# Side-chain replacements in a minibinder against a DUF2268 protein

The starting design is an 89-residue minibinder that lays an extended loop and its first helix across a DUF2268 domain-containing protein from Gracilibacillus.

Target sequence: MTIHDTESGLKKLIKQLNQTTKQSVQEKYQLHQTYICKPLAPPFFPDVELPDIQNHLLRHGLFSPQTSPDVLTDWLKNDYNSKIERLYQKCKATWDGPATNIFVLPSNEEIRELKEWFDSNAGLSYPNKLFLFLSTSASSKELTALFLHEYSHTCRLDNFPKEESSYTLLDAVILEGIAEWIVRKLLGKSYGNKRVKWVPDQTFLNMWKKWVEPNSDIPRTHLKHDMVMYGGSGISKNAGYLIGYNLIHRYMAKNNQGSKALLKLSNEKILASIDLFSDKN

Starting design: MDEPAAKGARSSASPEIGRERVRQLAEALIEDIREELRRRGLLSEEGDRAVDRAREEFLATDLSKYPGNKAKLYKLLYPLVLREVRGAR

Predicted starting complex, target first:
């Protein structure tokens, strides 16, 4: 089964939290690690210690170990696993996508950035596995938007595999632009990233030439990478996402052969088709 | 900071989400430390205010520099808080 059973671990965690009315932070973290994180390692995080798995998932929107058992109980009523299974089978067939290990878990609904800008949902994509962190109240379309976004990442990474140290800012900008275009095309712009909008040609070209073009080859570990992608030091929040969407939108306005073809297009082919990047005519 | 679980990961989540998460953990751990010191009779009224100062000072730093797992962060926070409490007279 490619949708993994995270619900059994959640039910055990709820039972343990209800059996003792007061746990320290350390005890709550240990219970969360045992019932949520331990089933992930191995085989899904080979050679990674449980506390590091836990920290990584928490930093990307997994529910807090301090989440009340009542919230987790309400979350389970949504039956998200069956909804994601249907989406996965459809998208895998449509995109010729890879077999993927999918984990659906509650999100941290107390993170203001997620609440304000992402409907309290978050995702984490790898080439061979995928985490969906969903709120207790995600609508069918919000769930679909997150899945399309994250599974498109998995598909694109599978189509263009490379060493982590070779992954660049340009790769990230295009990866996020493709995902944003797909979500907006299939579900409508109201289900896209709220910080992303179409901008006029001059605005797009100025942002591209200032932030992405001179930094296109920097690795993910370079300080400027996350500054461009997420904002900082005079760069607006989610700038790389906005630039990526505006790039892909312009490509697809001329060359729309569908999302499957888009997921397989090289960065070079996408860039070569953008008229604004020509010297003149 | 070393994150072995991050290899190959791609996330729409911004670094701001990670910082908010570390803030939440640090606040909870410092309260655990306060309660431990109180139970042991090591916390005067001035020491209680010293815990508040230690919390404020820690949270004002660049939280991206700190280990994000519970055990490592506790190991860093405990002596920091204790030093402030012992300095309070």
């Amino acid at each position: 089964m490619t949708i993994h059973d995270t619900e059994s671990g959640l039910k055990k965690l709820i039972k343990q939290l209800n059996q003792t009315t007061k746990q320290s932070v350390q005890e709550k973290y240990q219970l969360h690690q045992t019932y949520i994180c331990k089933p992930l390692a191995p085989p899904f995080f080979p050679d990674v210690e449980l506390p590091d798995i836990q920290n990584h998932l928490l930093r990307h929107g997994l529910f807090s170990p301090q989440t009340s058992p009542d919230v987790l109980t309400d979350w389970l009523k949504n039956d998200y696993n069956s909804k994601i299974e249907r989406l996965y089978q459809k998208c895998k067939a449509t995109w010729d996508g890879p077999a993927t290990n999918i984990f659906v878990l509650p999100s941290n609904e107390e993170i203001r950035e997620l609440k304000e800008w992402f409907d309290s949902n978050a995702g984490l994509s790898y080439p061979n596995k995928l985490f969906l962190f969903l709120s207790t109240s995600a609508s069918s379309k919000e769930l679909t938007a997150l899945f399309l976004h994250e599974y498109s990442h998995t598909c694109r990474l599978d189509n263009f595999p490379k060493e982590e140290s070779s992954y660049t800012l340009l790769d990230a900008v295009i990866l996020e632009g493709i995902a944003e275009w797909i979500v907006r095309k299939l579900l409508g712009k109201s289900y896209g990233n709220k910080r992303v909008k179409w901008v006029p040609d001059q605005t797009f070209l100025n942002m591209w030439k200032k932030w992405v073009e001179p930094n296109s080859d920097i690795p993910r570990t370079h300080l400027k990478h996350d500054m461009v992608m997420y904002g900082g030091s005079g760069i607006s929040k989610n700038a790389g996402y906005l630039i990526g969407y505006n790039l892909i939108h312009r490509y697809m306005a001329k060359n729309n052969q569908g999302s499957k073809a888009l997921l397989k297009l090289s960065n070079e082919k996408i860039l070569a088709s953008i008229d604004l990047f020509s010297d003149k005519n | 900071m070393d994150e072995p679980a991050a290899k190959g990961a791609r996330s729409s989540a911004s670094p701001e989400i990670g910082r908010e998460r570390v803030r939440q953990l640090a606040e909870a751990l410092i309260e655990d430390i306060r309660e431990e010191l109180r139970r042991r009779g090591l916390l005067s009224e001035e020491g209680d205010r010293a815990v508040d100062r230690a919390r404020e000072e820690f949270l004002a730093t660049d939280l991206s520099k700190y280990p994000g797992n519970k055990a490592k962060l506790y190991k860093l926070l405990y002596p920091l808080v204790l030093r402030e409490v012992r300095g309070a007279r």

The binder's loop pairs backbones with target Ser125, while its helix runs from target Tyr230 past Ile111 to Tyr29 and Val25. Nothing here was made or tested; all structures and outcomes are computed. Each variant is compared with the reference, the best design so far.

## 1. Asn69Trp

Asn69Trp gives a large predicted loss. Binder Asn69 sits in a loop, grazing target Pro51, Asp52 and Asn55. Tryptophan may be too bulky for this polar edge, but the variant cannot be placed reliably, so the cause is uncertain.

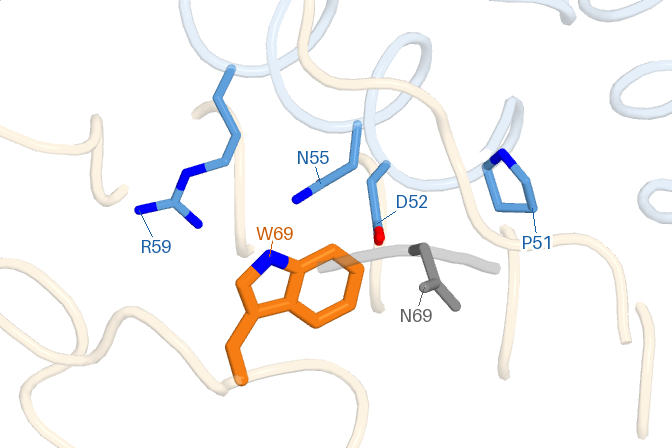
Asn69Trp overlaid on the reference pose near target Asp52 and Asn55, with the old side chain gray, the new orange and target residues blue. Throughout, dashed lines are the polar contacts of just the one model drawn; some don't hold up in repeat predictions, and the text doesn't count them.

## 2. Arg21Tyr

Arg21Tyr brings a large predicted gain and becomes the reference. On the binder's first helix, both residues hydrogen-bond to target Tyr29 and touch Leu58, but tyrosine also rests against Arg59. A neutral ring plausibly suits that positive neighbour better than another arginine does.

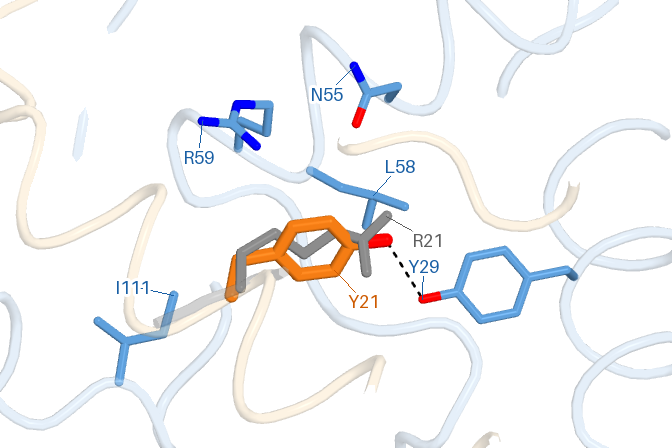
Arg21Tyr among target Tyr29, Leu58 and Arg59.

## 3. Pro4Lys

Pro4Lys leaves predicted binding essentially unchanged and is not kept. The binder's loop proline touches target Val48 and Asp52, whereas lysine retains only Val48, forming no salt bridge with the aspartate.

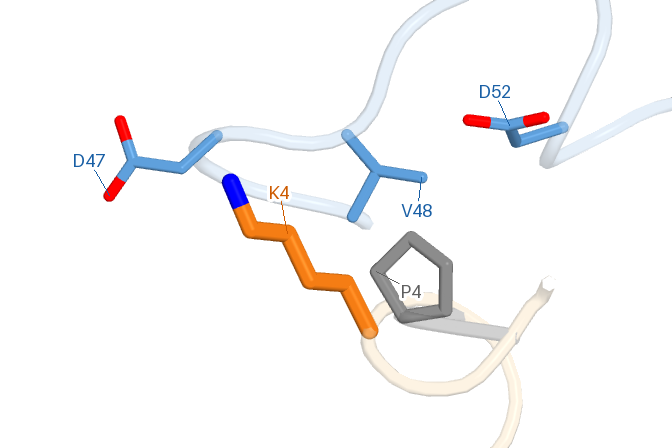
Pro4Lys beside target Asp47, Val48 and Asp52.

## 4. Glu20Ala, Gln24His, Leu29Tyr

Together, Glu20Ala, Gln24His and Leu29Tyr cause a large predicted loss. Along the reference's first helix, Glu20 hydrogen-bonds to the backbone of target Arg112 and Glu113, Gln24 bonds to target Asn108, and Leu29 meets target Val25. The variant has no dependable pose; lost bonds or crowding could be responsible.

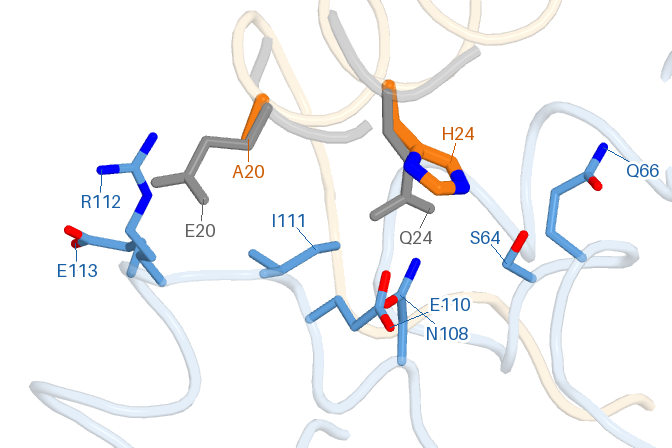
Gln24His and Glu20Ala overlaid on the reference pose near target Asn108, Arg112 and Glu113.

## 5. Arg10Asn, Pro15Trp, Asp32Ser

Combining Arg10Asn, Pro15Trp and Asp32Ser produces a large predicted loss. Binder Arg10 lies against target Leu157, Tyr167 and Leu175 and forms a salt bridge with Glu164. Binder Pro15 and Asp32 contact target Tyr230 and Val25, respectively. Asparagine may underfill the arginine's pocket, but without a trustworthy pose or separate variants, no one replacement can be blamed.

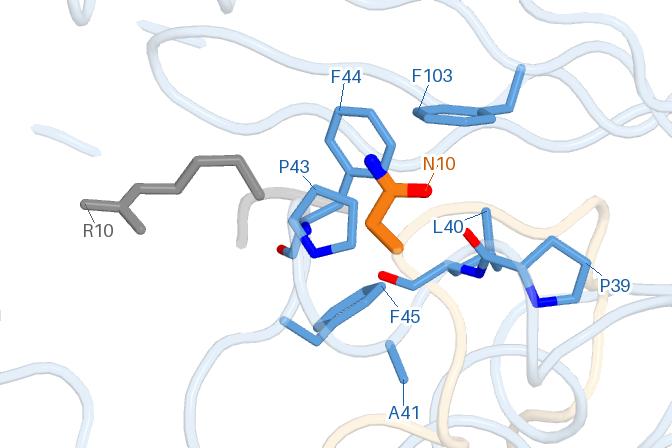
Arg10Asn overlaid on the reference pose, with target Pro43, Phe44 and Phe45 among the residues drawn.

## 6. Val22Ala

With Val22Ala, the prediction holds steady and the reference stays. Either side chain on the binder's first helix only brushes target Arg59, so trimming it probably removes little.

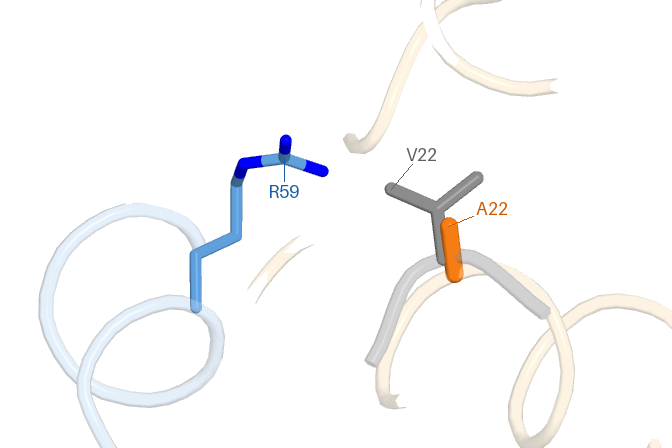
Val22Ala near target Arg59.

## 7. Arg10Trp, Ile17Val, Tyr66Gln

Arg10Trp, Ile17Val and Tyr66Gln yield a predicted gain, and all enter the reference. Binder Trp10 gives up the salt bridge to target Glu164, but keeps the backbone pairing and pocket contacts and adds Ala172. Its broad ring seems suited to this largely nonpolar site.

Binder Val17 retains target Ile111, Glu113 and Leu114 and adds His60. Binder Gln66 hydrogen-bonds through its backbone to target Arg59, which the tyrosine hardly reached. The three contributions cannot be separated.

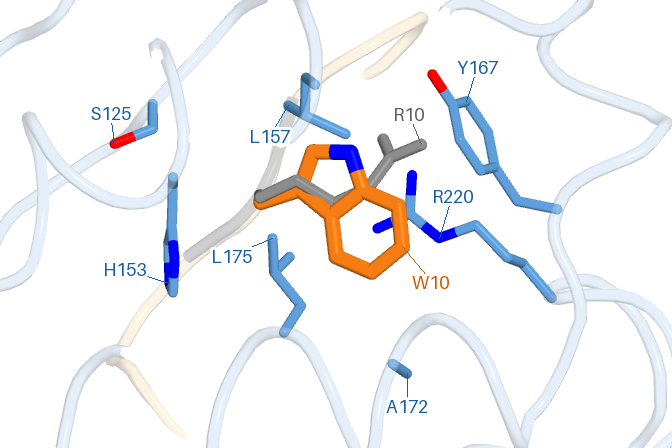
Arg10Trp among target Leu157, Tyr167, Ala172 and Leu175.

## 8. Glu3Asp, Ser11Leu, Ser12Arg

For Glu3Asp, Ser11Leu and Ser12Arg, the result is a predicted loss. In the binder's loop, the shorter Asp3 loses the salt bridge to target Arg59, and Leu11 loses hydrogen bonds to target His60 and Tyr230. Binder Arg12 reaches target His149 and Glu150 but abandons serine's bonds to Gly123. Together they probably disturb a closely fitted polar network.

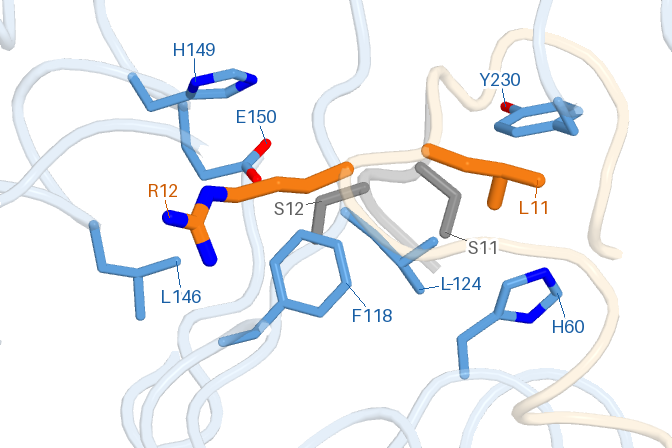
Ser12Arg and Ser11Leu near target His60, His149, Glu150 and Tyr230.

## 9. Lys70Ala

Lys70Ala earns a predicted gain and is carried forward. On the binder's third helix, lysine contacts target Gln26 and Tyr29, while alanine keeps only Tyr29. Binder Tyr21 now settles against target Tyr29, and binder Tyr74 against target Gln26, suggesting that the long lysine obstructed its neighbours.

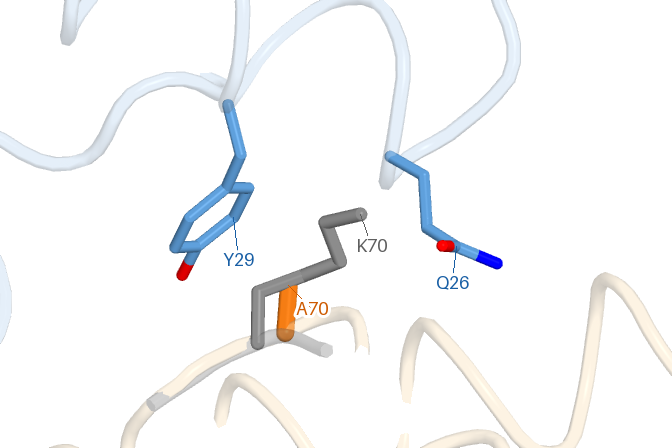
Lys70Ala beside target Gln26 and Tyr29.

## 10. Gln24Leu

Gln24Leu is neutral in the prediction and is set aside. Binder Gln24 hydrogen-bonds to target Asn108 and the Glu110 backbone; leucine instead leans on Glu110. Packing may compensate, or those bonds may be worth little.

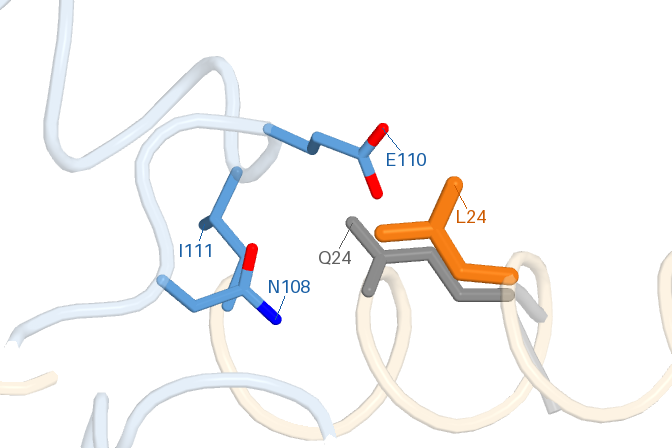
Gln24Leu near target Asn108, Glu110 and Ile111.

## 11. Pro4Lys

Applied to the current reference, Pro4Lys makes no appreciable predicted difference and is dropped. Both residues touch target Val48, so proline's rigid ring appears dispensable.

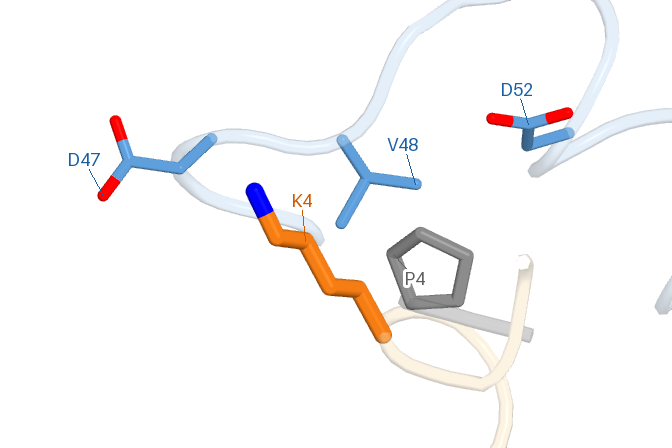
Pro4Lys with target Asp47, Val48 and Asp52.

## 12. Ser64Thr

Ser64Thr shows neither a predicted gain nor a loss, leaving the reference in place. This binder loop position only skims target Arg59, with or without the extra methyl group.

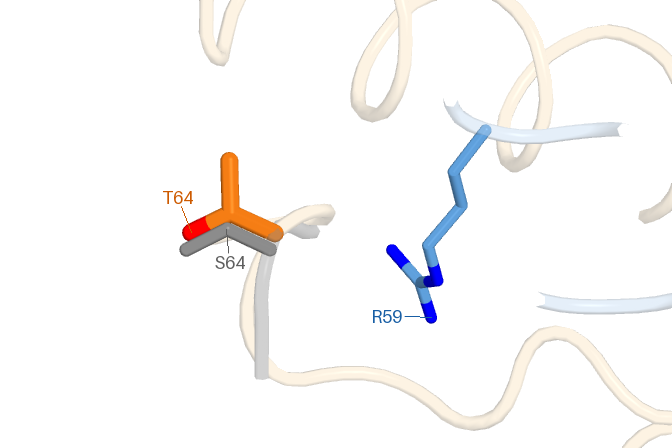
Ser64Thr near target Arg59.

## 13. Trp10Phe

Trp10Phe comes out level in predicted binding, and tryptophan stays. Phenylalanine loses target Ala172 but preserves the other pocket contacts and the backbone bond to Ser125. A smaller aromatic ring apparently suffices.

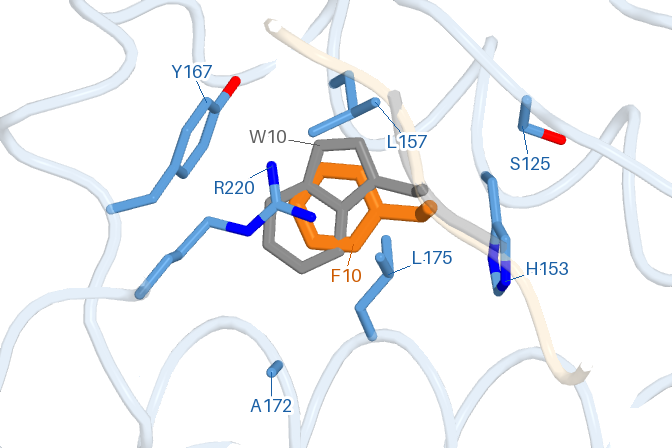
Trp10Phe among target Leu157, Tyr167, Ala172 and Leu175.

## 14. Ala9His, Ala28Tyr, Gly68Tyr

Ala9His, Ala28Tyr and Gly68Tyr lead to a predicted loss. Binder His9 adds target His56 and Leu124, binder Tyr28 trades target Val25 for Gln66 and Glu110, and binder Tyr68 presses against target Asn55 and Arg59. However, backbone bonds from binder Ala5 to target His56 and from binder Gly18 to target Arg59 disappear. The added bulk may unseat the binder.

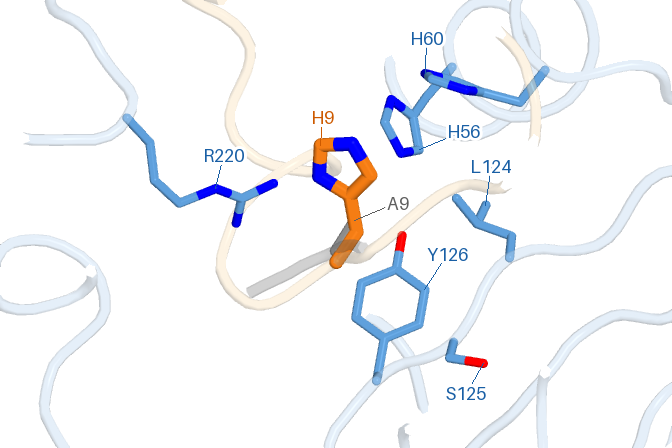
Ala9His near target His56, Leu124 and Tyr126.

## 15. Ala13Leu, Leu25Ser, Gly68Ala

The variant carrying Ala13Leu, Leu25Ser and Gly68Ala registers a predicted loss. Binder Leu13 gains target Leu114, Phe118 and Ala122, and binder Ala68 meets target Asn55. Yet binder Ser25 scarcely reaches target Tyr29, which leucine covered, and target His60 loses its hydrogen bond to binder Ser11 and its contact with binder Val17. Either disruption could outweigh the new packing.

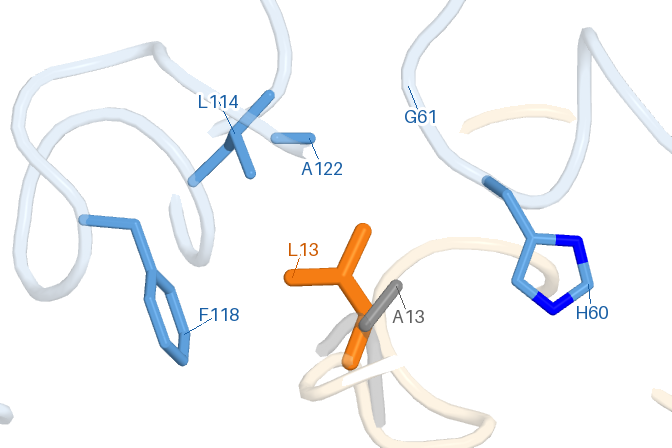
Ala13Leu among target His60, Leu114, Phe118 and Ala122.

## 16. Tyr21Ile

Tyr21Ile has little predicted effect and is not adopted. Isoleucine keeps target Leu58 and exchanges Tyr29 and Arg59 for Ile111. Tyrosine's hydrogen bond thus seems optional, and its advantage over arginine may lie in uncharged, hydrophobic packing.

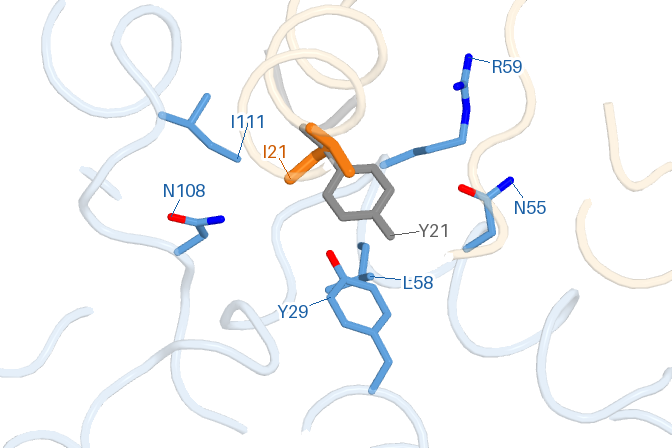
Tyr21Ile among target Tyr29, Leu58, Arg59 and Ile111.

## The final design

The best design is variant 9, which carries Arg10Trp, Ile17Val, Arg21Tyr, Tyr66Gln and Lys70Ala for a large predicted gain over the start.

Final sequence: MDEPAAKGAWSSASPEVGREYVRQLAEALIEDIREELRRRGLLSEEGDRAVDRAREEFLATDLSKQPGNAAKLYKLLYPLVLREVRGAR

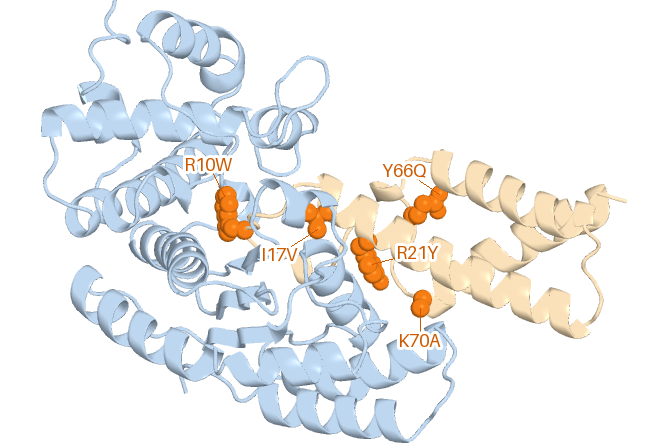
The final complex, with the target pale blue, the binder pale orange and replaced side chains as orange spheres.

## What this target wants

The predictions favor an uncharged, hydrophobic residue, tyrosine or isoleucine, at binder position 21 beside target Leu58, and a small one at position 70 against target Tyr29. At binder position 10, tryptophan and phenylalanine serve similarly in the pocket of target Leu157, Tyr167 and Leu175, although their advantage over arginine is never isolated.

Combined replacements suggest, less firmly, keeping binder Glu3, Ser11, Ser12 and Glu20 for polar contacts, and binder Leu25 and Leu29 for packing. Binder positions 4, 22, 24 and 64 tolerate the single replacements tried. The predictions disfavor arginine at binder position 21, tryptophan at 69, and combinations that add bulk at the cost of existing hydrogen bonds.